Target, a thioredoxin domain-containing protein from Acariformes (possibly a single domain of it): MSINRLAVNSRKVFVLNSRLNAIKWRTICTTNSLKDIFKIQDENDFKDKVLNNKNVVIVDFHATWCGPCKLLKPRLETIIGANSGKGLDLAEVDVDENETIASQYQVTSVPTVFAMSGGKIVDQFIGLKDEDQLRAFVGKALKE

Starting design, an 86-residue minibinder: SRAQIEEYLRLIRAELRDFQRKLRKTQRRLRRHLATLKQLKKEGVEKNAEEIRIVEIMIFFARKFIEYLKREIQESKELIEWLESQ

Predicted complex (target, then binder):
């Protein structure tokens, strides 16, 4: 039975579709399937994947309740994918799952994005950026 | 089909259980932060100004996540009830 046959209540069909799509997206986007993109699990993972990384690492601090974060994340992932092999990685840090890391870097709002090289912050921004702004941010970070 | 409805129910129920687990964990975390804030203020607001600011940010994030989780849980319950009625 297709989802379109599930009753006259179009709001429930819309909600169902939204949830199924979100579940599918989470399944597809497991961190183990993408070489240049890391979902940070804890402080040791952050040390290994970000602080001890010889590549430039874009660090995206986000939260599930953050609407702009949902728009920013796929834009960052697209730009990282387009720059595969150029010494550029993305680390995704959920502030609700990594509270200690977020507090250590004094992240006061989401989204907050750092460009990190050699374990040091070399550039940053707060809030939503479009793809051209992100390309410029990444391009600048790669030159350093 | 009935098999398709059962699969949707399985997925939504699993997601609901995950939201509920996260809500309980975050509520415990919020209570710890509120207790920490109270102690830091008691010891000295000026002395502990930086620690107080950090804990207040953690409280704000936890409250936002709790609000989100409560909405998602309620919506999941309503969706499950609707699917069960099909």
């Amino acid at each position: 039975m297709s989802i379109n046959r599930l009753a006259v209540n179009s709001r429930k069909v819309f909600v169902l579709n939204s949830r199924l799509n979100a579940i599918k997206w989470r399944t597809i986007c497991t961190t183990n399937s993408l070489k240049d993109i890391f979902k940070i699990q804890d402080e040791n993972d952050f040390k290994d994947k970000v602080l001890n990384n010889k590549n430039v690492v874009i660090v995206d601090f986000h939260a599930t309740w953050c609407g702009p974060c949902k728009l920013l994340k796929p834009r960052l992932e697209t730009i990282i994918g387009a720059n595969s092999g150029k010494g550029l990685d993305l680390a995704e840090v959920d502030v609700d799952e990594n509270e200690t890391i977020a507090s250590q870097y004094q992240v006061t709002s989401v989204p907050t994005v750092f460009a990190m090289s050699g374990g040091k912050i070399v550039d940053q921004f707060i809030g939503l950026k479009d793809e051209d702004q992100l390309r410029a941010f990444v391009g600048k970070a790669l030159k350093e | 089909s009935r098999a398709q409805i059962e699969e949707y129910l399985r997925l939504i129920r699993a997601e609901l259980r995950d939201f509920q687990r996260k809500l309980r964990k975050t509520q415990r975390r919020l209570r710890r932060h509120l207790a920490t804030l109270k102690q830091l203020k008691k010891e000295g607001v000026e002395k502990n100004a930086e620690e107080i600011r950090i804990v207040e940010i953690m409280i704000f994030f936890a409250r936002k996540f709790i609000e989100y989780l409560k909405r998602e849980i309620q919506e999941s319950k309503e969706l499950i009830e609707w699917l069960e009625s099909q």

The site on the target had a helical stretch running from Asn9 to Arg26, with hydrophobic residues such as Leu16 and Leu20 among basic ones such as Lys12 and Arg19. It also took in loop residues Thr64, Trp65, Val95 to Glu97 and Gln106 to Ser109, along with helical Lys70, Glu99 and Ser103. The binder met these surfaces with its first and second helices. All structures and outcomes here came from computational prediction, not from experiment. Each candidate was made by editing the best binder so far, called the parent, and was compared with it.

The first candidate carried Ile12Trp in helix 1, where isoleucine had rested against target Leu16 and Arg19. Predicted affinity was essentially unchanged, and the starting design remained the parent. Tryptophan kept both contacts and reached target Leu20, but a few contacts from helix 2 to target Arg19 and Gln106 disappeared. There seemed to be room for a larger side chain, with no net benefit from filling it.

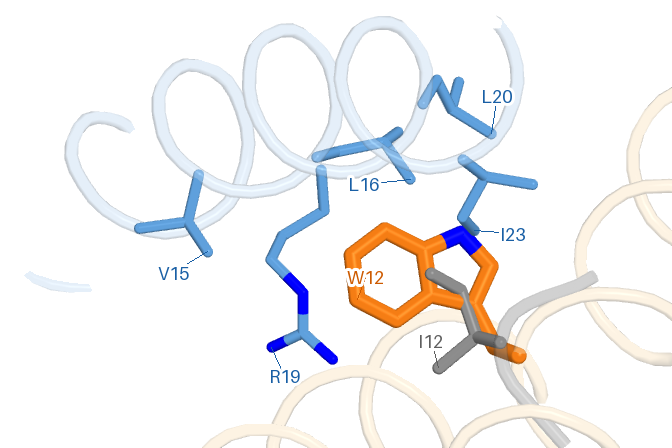
Ile12Trp near target Leu16, Arg19 and Leu20, with the old side chain in gray, the new one in orange and target residues in blue. Dashes in these pictures mark polar contacts in a single prediction; the description keeps to bonds found in a majority of the models.

Met58Lys and Phe65Leu were made together in helix 2. The methionine had lain against target Glu99, and the phenylalanine against target Trp65 and Asp96. This candidate scored above the parent and replaced it. Both new residues kept the same partners, while binder Arg53 lost its hydrogen bond to target Gln106. Lysine may have suited the acidic surroundings, although it formed no salt bridge, and leucine may have fitted more easily beside the tryptophan. Neither edit was tried alone, so the credit could not be divided.

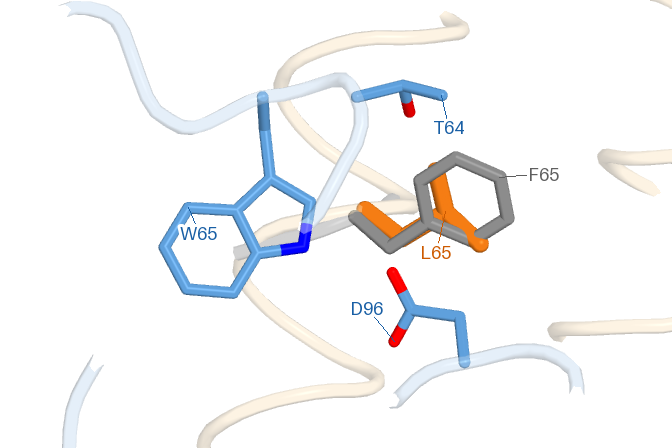
Phe65Leu with target Thr64, Trp65 and Asp96.

Tyr8Asn replaced a helix 1 ring that had touched target Leu16 and Leu20. The edit was predicted to be tolerated without any gain, so the parent was kept. Asparagine still contacted both leucines, which suggested that a large aromatic group was unnecessary here.

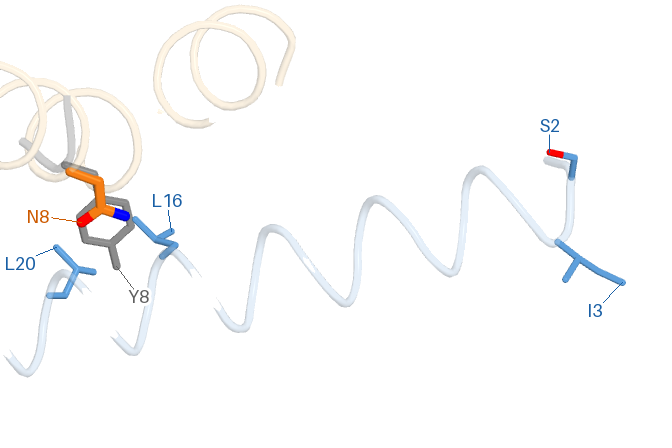
Tyr8Asn with target Ser2, Ile3, Leu16 and Leu20.

Next came Phe60Gln, at a helix 2 position with no consistent contact to the target. It was expected to help, and this candidate became the parent. Glutamine made no consistent contact either, so the interface did not explain the result. A polar, helix-compatible residue may simply have suited the binder better at this spot.

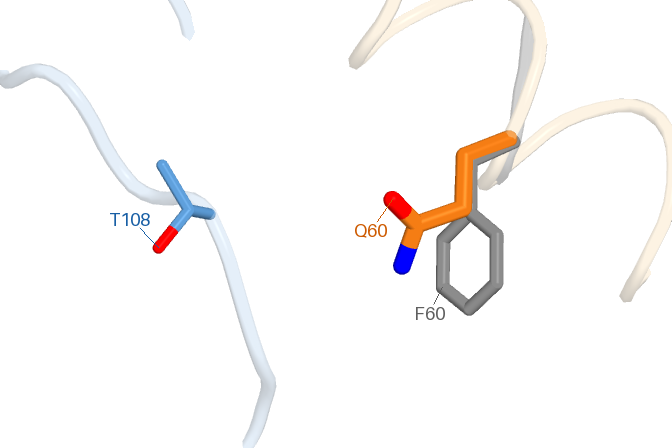
Phe60Gln and target Thr108.

Ile12Glu was paired with Arg29Tyr, both in helix 1. In the parent, Ile12 leaned on target Arg19, while Arg29 formed salt bridges with target Asp96 and Glu99. Predicted affinity decreased sharply, and the pair was discarded. Glu12 gained a salt bridge to target Arg19, but binder Glu15 and Ser76 lost their polar links to that arginine. Tyr29 only grazed target Glu99, and binder Lys58 lost contact with it. Removing a positive charge from the acidic patch was a plausible cause, though a new acid competing for Arg19 could also have contributed.

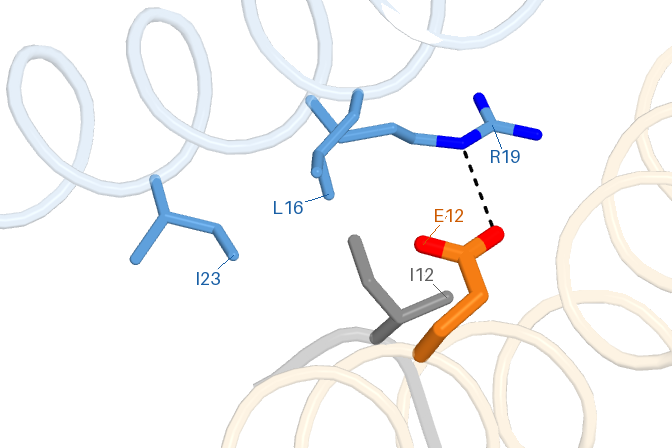
Ile12Glu with target Leu16, Arg19 and Ile23.

Another candidate combined His33Ser in helix 1 with Trp82Tyr in helix 2. The histidine had hydrogen-bonded to target Glu99. The tryptophan had covered target Asn9, Lys12 and Val13 and made a hydrogen bond to Asn9. Together the edits were predicted to destabilize the complex, and neither was retained. Ser33 had no lasting contact with the target, and Tyr82 touched only Lys12. Both smaller side chains apparently lacked the reach of the originals, and either loss could have mattered.

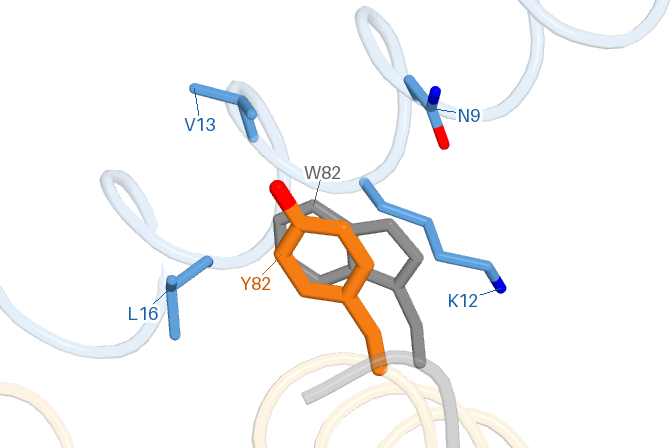
Trp82Tyr with target Asn9, Lys12, Val13 and Leu16.

Phe61Leu altered a helix 2 residue that sat among target Trp65, Val95, Thr108 and Ser109. It scored below the parent and was dropped. Leucine held on to Val95 alone, and binder Arg29 lost its salt bridge to target Asp96. New contacts from binder Arg53 to target Gln106 and from binder Ile57 to target Ser103 did not compensate. The broad, flat ring was probably needed to span these loops, where a smaller hydrophobic group left gaps.

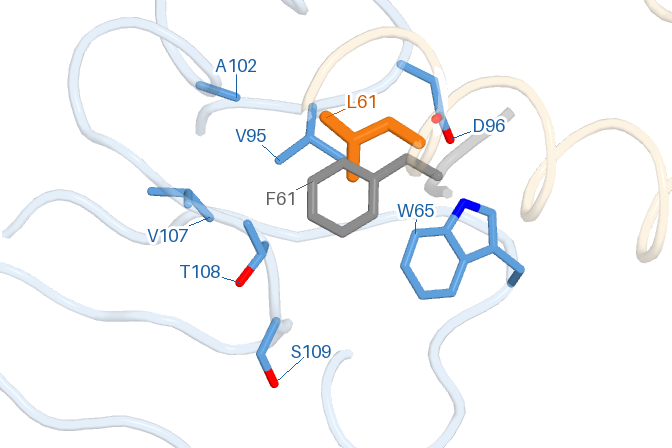
Phe61Leu among target Trp65, Val95, Thr108 and Ser109.

Ile54Gln, also in helix 2, changed a side chain that had only brushed target Ser103. Predicted affinity increased, and the edit was carried into a new parent. Glutamine formed a hydrogen bond with Ser103. Its longer side chain and terminal amide likely gave the serine a polar partner that isoleucine could not provide.

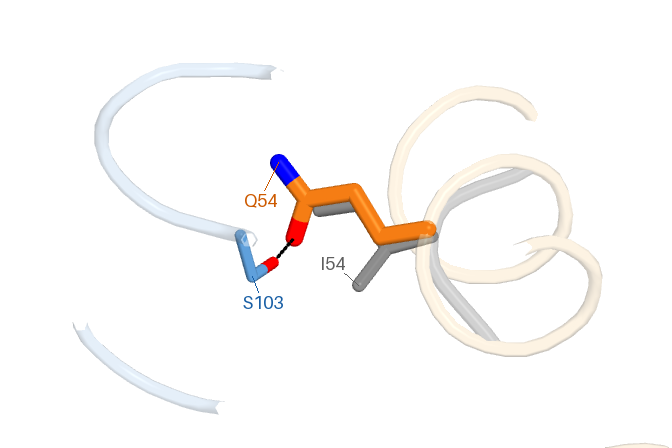
Ile54Gln and target Ser103.

Leu65Val revisited the helix 2 position lying against target Trp65 and Asp96. The edit was predicted to be severely damaging, so leucine stayed. Valine touched the same residues, and the only contact lost was between binder Tyr68 and target Thr64, a small change for so large an effect. Valine is shorter than either leucine or the original phenylalanine, and its branching next to the backbone is less favorable in a helix. It may therefore have loosened the fit or disturbed the helix.

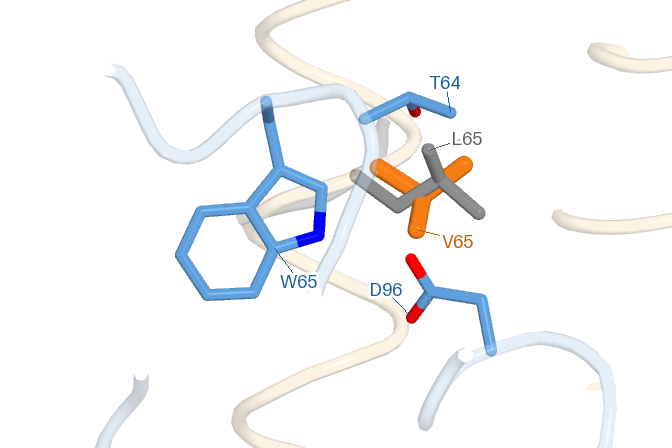
Leu65Val with target Thr64, Trp65 and Asp96.

Phe61Ser and Lys64Arg were introduced together in helix 2. Phe61 had spanned target Trp65, Val95, Thr108 and Ser109, and Lys64 had also lain along Trp65. This candidate scored far below the parent and was set aside. The prediction could not place the binder reliably, so no new contacts could be described. Given the earlier result with leucine, loss of the Phe61 ring was the likelier cause, but a contribution from Arg64 could not be excluded.

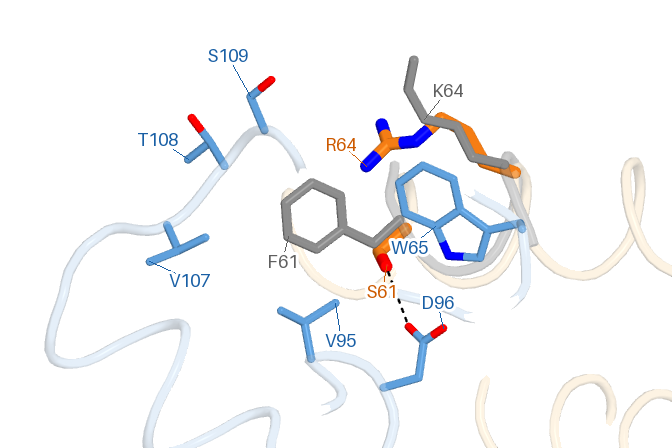
Phe61Ser and Lys64Arg with target Trp65, Val95, Thr108 and Ser109.

Ala62Ile was combined with Leu79Arg, again in helix 2. The alanine had made marginal contact with target Asp96, and the leucine had nestled against target Leu16. The pair was expected to hurt and was not kept. Ile62 only skimmed target Glu99, while Arg79 came close to the like charge of target Arg19. The binder shifted, gaining contacts around target Ser103, Gln104 and Gln106 but losing the salt bridges from its Glu15 to target Arg26 and from its Arg29 to target Asp96. Repulsion in place of hydrophobic contact could account for this, as could the extra bulk at position 62.

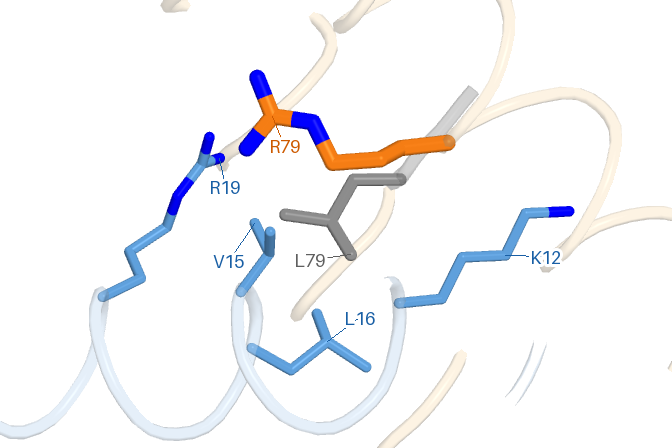
Leu79Arg with target Lys12, Val15, Leu16 and Arg19.

Leu11Ile and Ala35Lys both fell in helix 1. Leu11 had lightly touched target Leu20 and Ile23, whereas Ala35 had no regular partner on the target. The candidate scored about level with the parent, which was retained. Ile11 settled against target Leu20, Lys35 found no partner, and binder Leu83 lost contact with target Leu16. These small changes may have offset one another or simply mattered little.

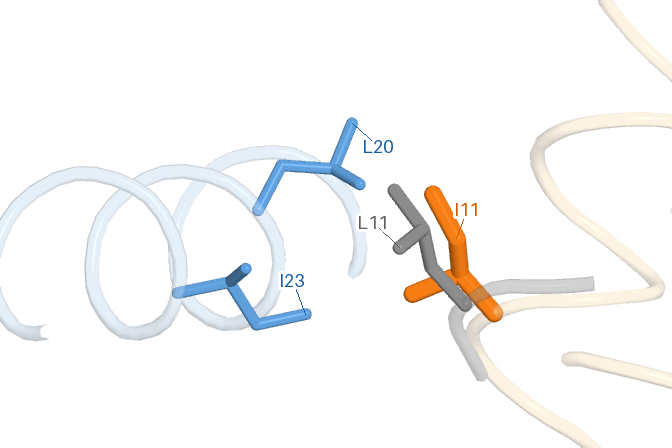
Leu11Ile with target Leu20 and Ile23.

Glu78Ser replaced a helix 2 residue that had formed a salt bridge with target Lys12. It was predicted to be neutral and was not adopted. Serine hydrogen-bonded to the same lysine, and binder Glu75 lost its salt bridge to target Arg19. Neither ion pair seemed essential, perhaps because competition from water limits what such pairs contribute.

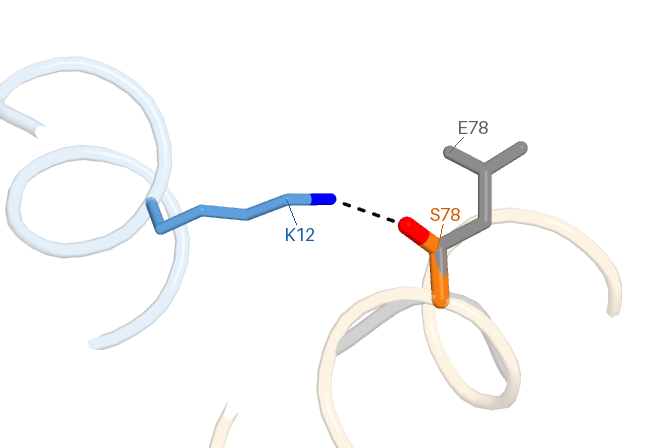
Glu78Ser and target Lys12.

Glu78Ser then appeared alongside Leu11Ala, so that the candidate altered both the salt bridge to target Lys12 and the light contact with target Leu20 and Ile23. Predicted affinity hardly moved, and the parent stood. Ser78 behaved as before, Ala11 just reached target Ile23, and binder Tyr8 picked up target Ile3. Since leucine, isoleucine and alanine all gave similar outcomes, position 11 appeared to be peripheral.

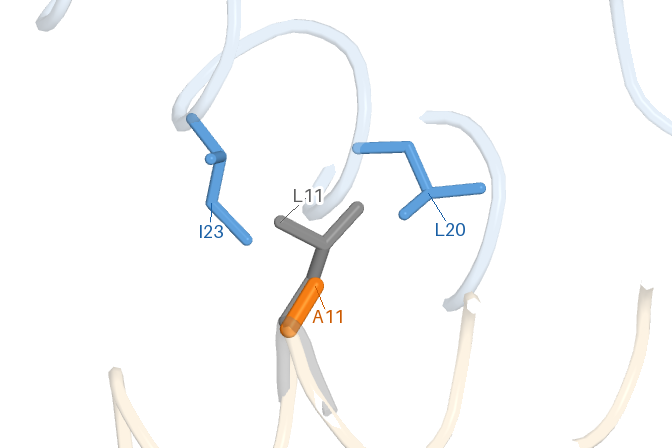
Leu11Ala with target Leu20 and Ile23.

Glu75Asp shortened a helix 2 side chain that had contacted target Val15 and formed a salt bridge with target Arg19. The edit was expected neither to help nor to hurt, and glutamate was kept. Aspartate made only faint contact with target Arg11, Val15 and Arg19. Binder Glu78 gained a salt bridge to target Arg11, and binder Trp82 lost target Val13. With several basic residues nearby, one ion pair could apparently stand in for another.

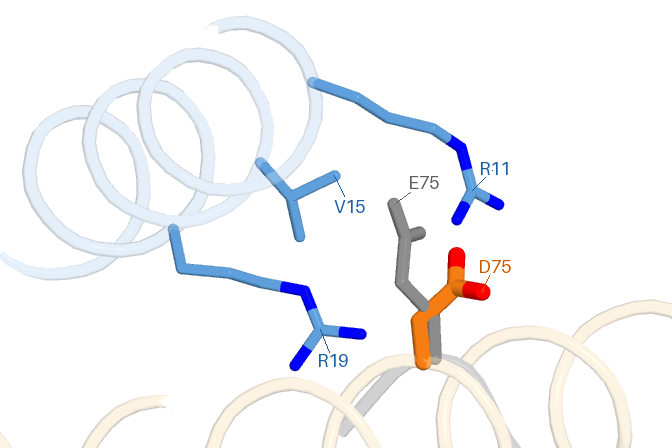
Glu75Asp with target Arg11, Val15 and Arg19.

Ile57Val and Tyr68Phe each trimmed a helix 2 side chain. Ile57 had rested on target Thr108, and Tyr68 on target Thr64 and Trp65. The two were predicted to be tolerated with no advantage, leaving the parent in place. Both new residues kept their partners, suggesting that the lost methyl and hydroxyl groups contributed little. The hydrogen bond from binder Gln54 to target Ser103 also vanished, so that bond may not have been the whole reason for the earlier gain at position 54.

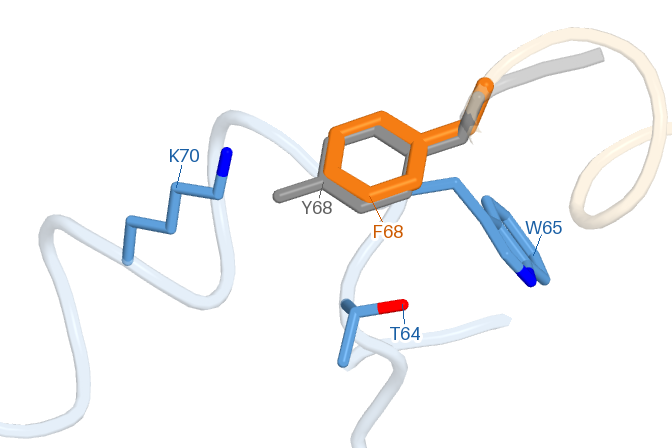
Tyr68Phe with target Thr64, Trp65 and Lys70.

The best design overall was the parent established by Ile54Gln, which also carried Met58Lys, Phe60Gln and Phe65Leu. It scored far above the starting design, and its interface was predicted with confidence.

Final design: SRAQIEEYLRLIRAELRDFQRKLRKTQRRLRRHLATLKQLKKEGVEKNAEEIRQVEIKIQFARKLIEYLKREIQESKELIEWLESQ

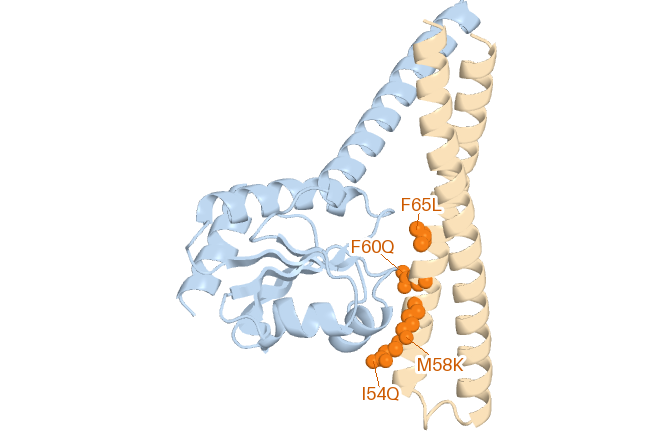
The whole final complex, with the target in pale blue, the binder in pale orange and the side chains that differ from the start as orange spheres.

The predictions favored a binder whose second helix fitted closely against the target loops around Trp65 and Val95. Single edits gave the clearest support for phenylalanine at binder position 61 and for leucine rather than valine at 65, with Lys64 and an aromatic residue at 68 completing the contact with target Trp65. Glutamine was preferred at 54, facing target Ser103, and at 60, which had no consistent target contact.

Evidence from paired edits was less certain. It favored basic or hydrogen-bonding side chains toward target Asp96 and Glu99, supplied by binder Arg29, His33 and Lys58. Along the target helix it favored hydrophobic Leu79 against target Leu16 and a large Trp82 over target Asn9, Lys12 and Val13. Binder Glu15, Glu72 and Ser76 provided polar partners for target Arg19, while binder positions 8, 11, 75 and 78 accepted the substitutions tried. The predictions argued most clearly against shrinking the side chains at 61 or 65 below these preferred residues, and more tentatively against removing positive charge from the target's acidic patch or placing it beside target Arg19.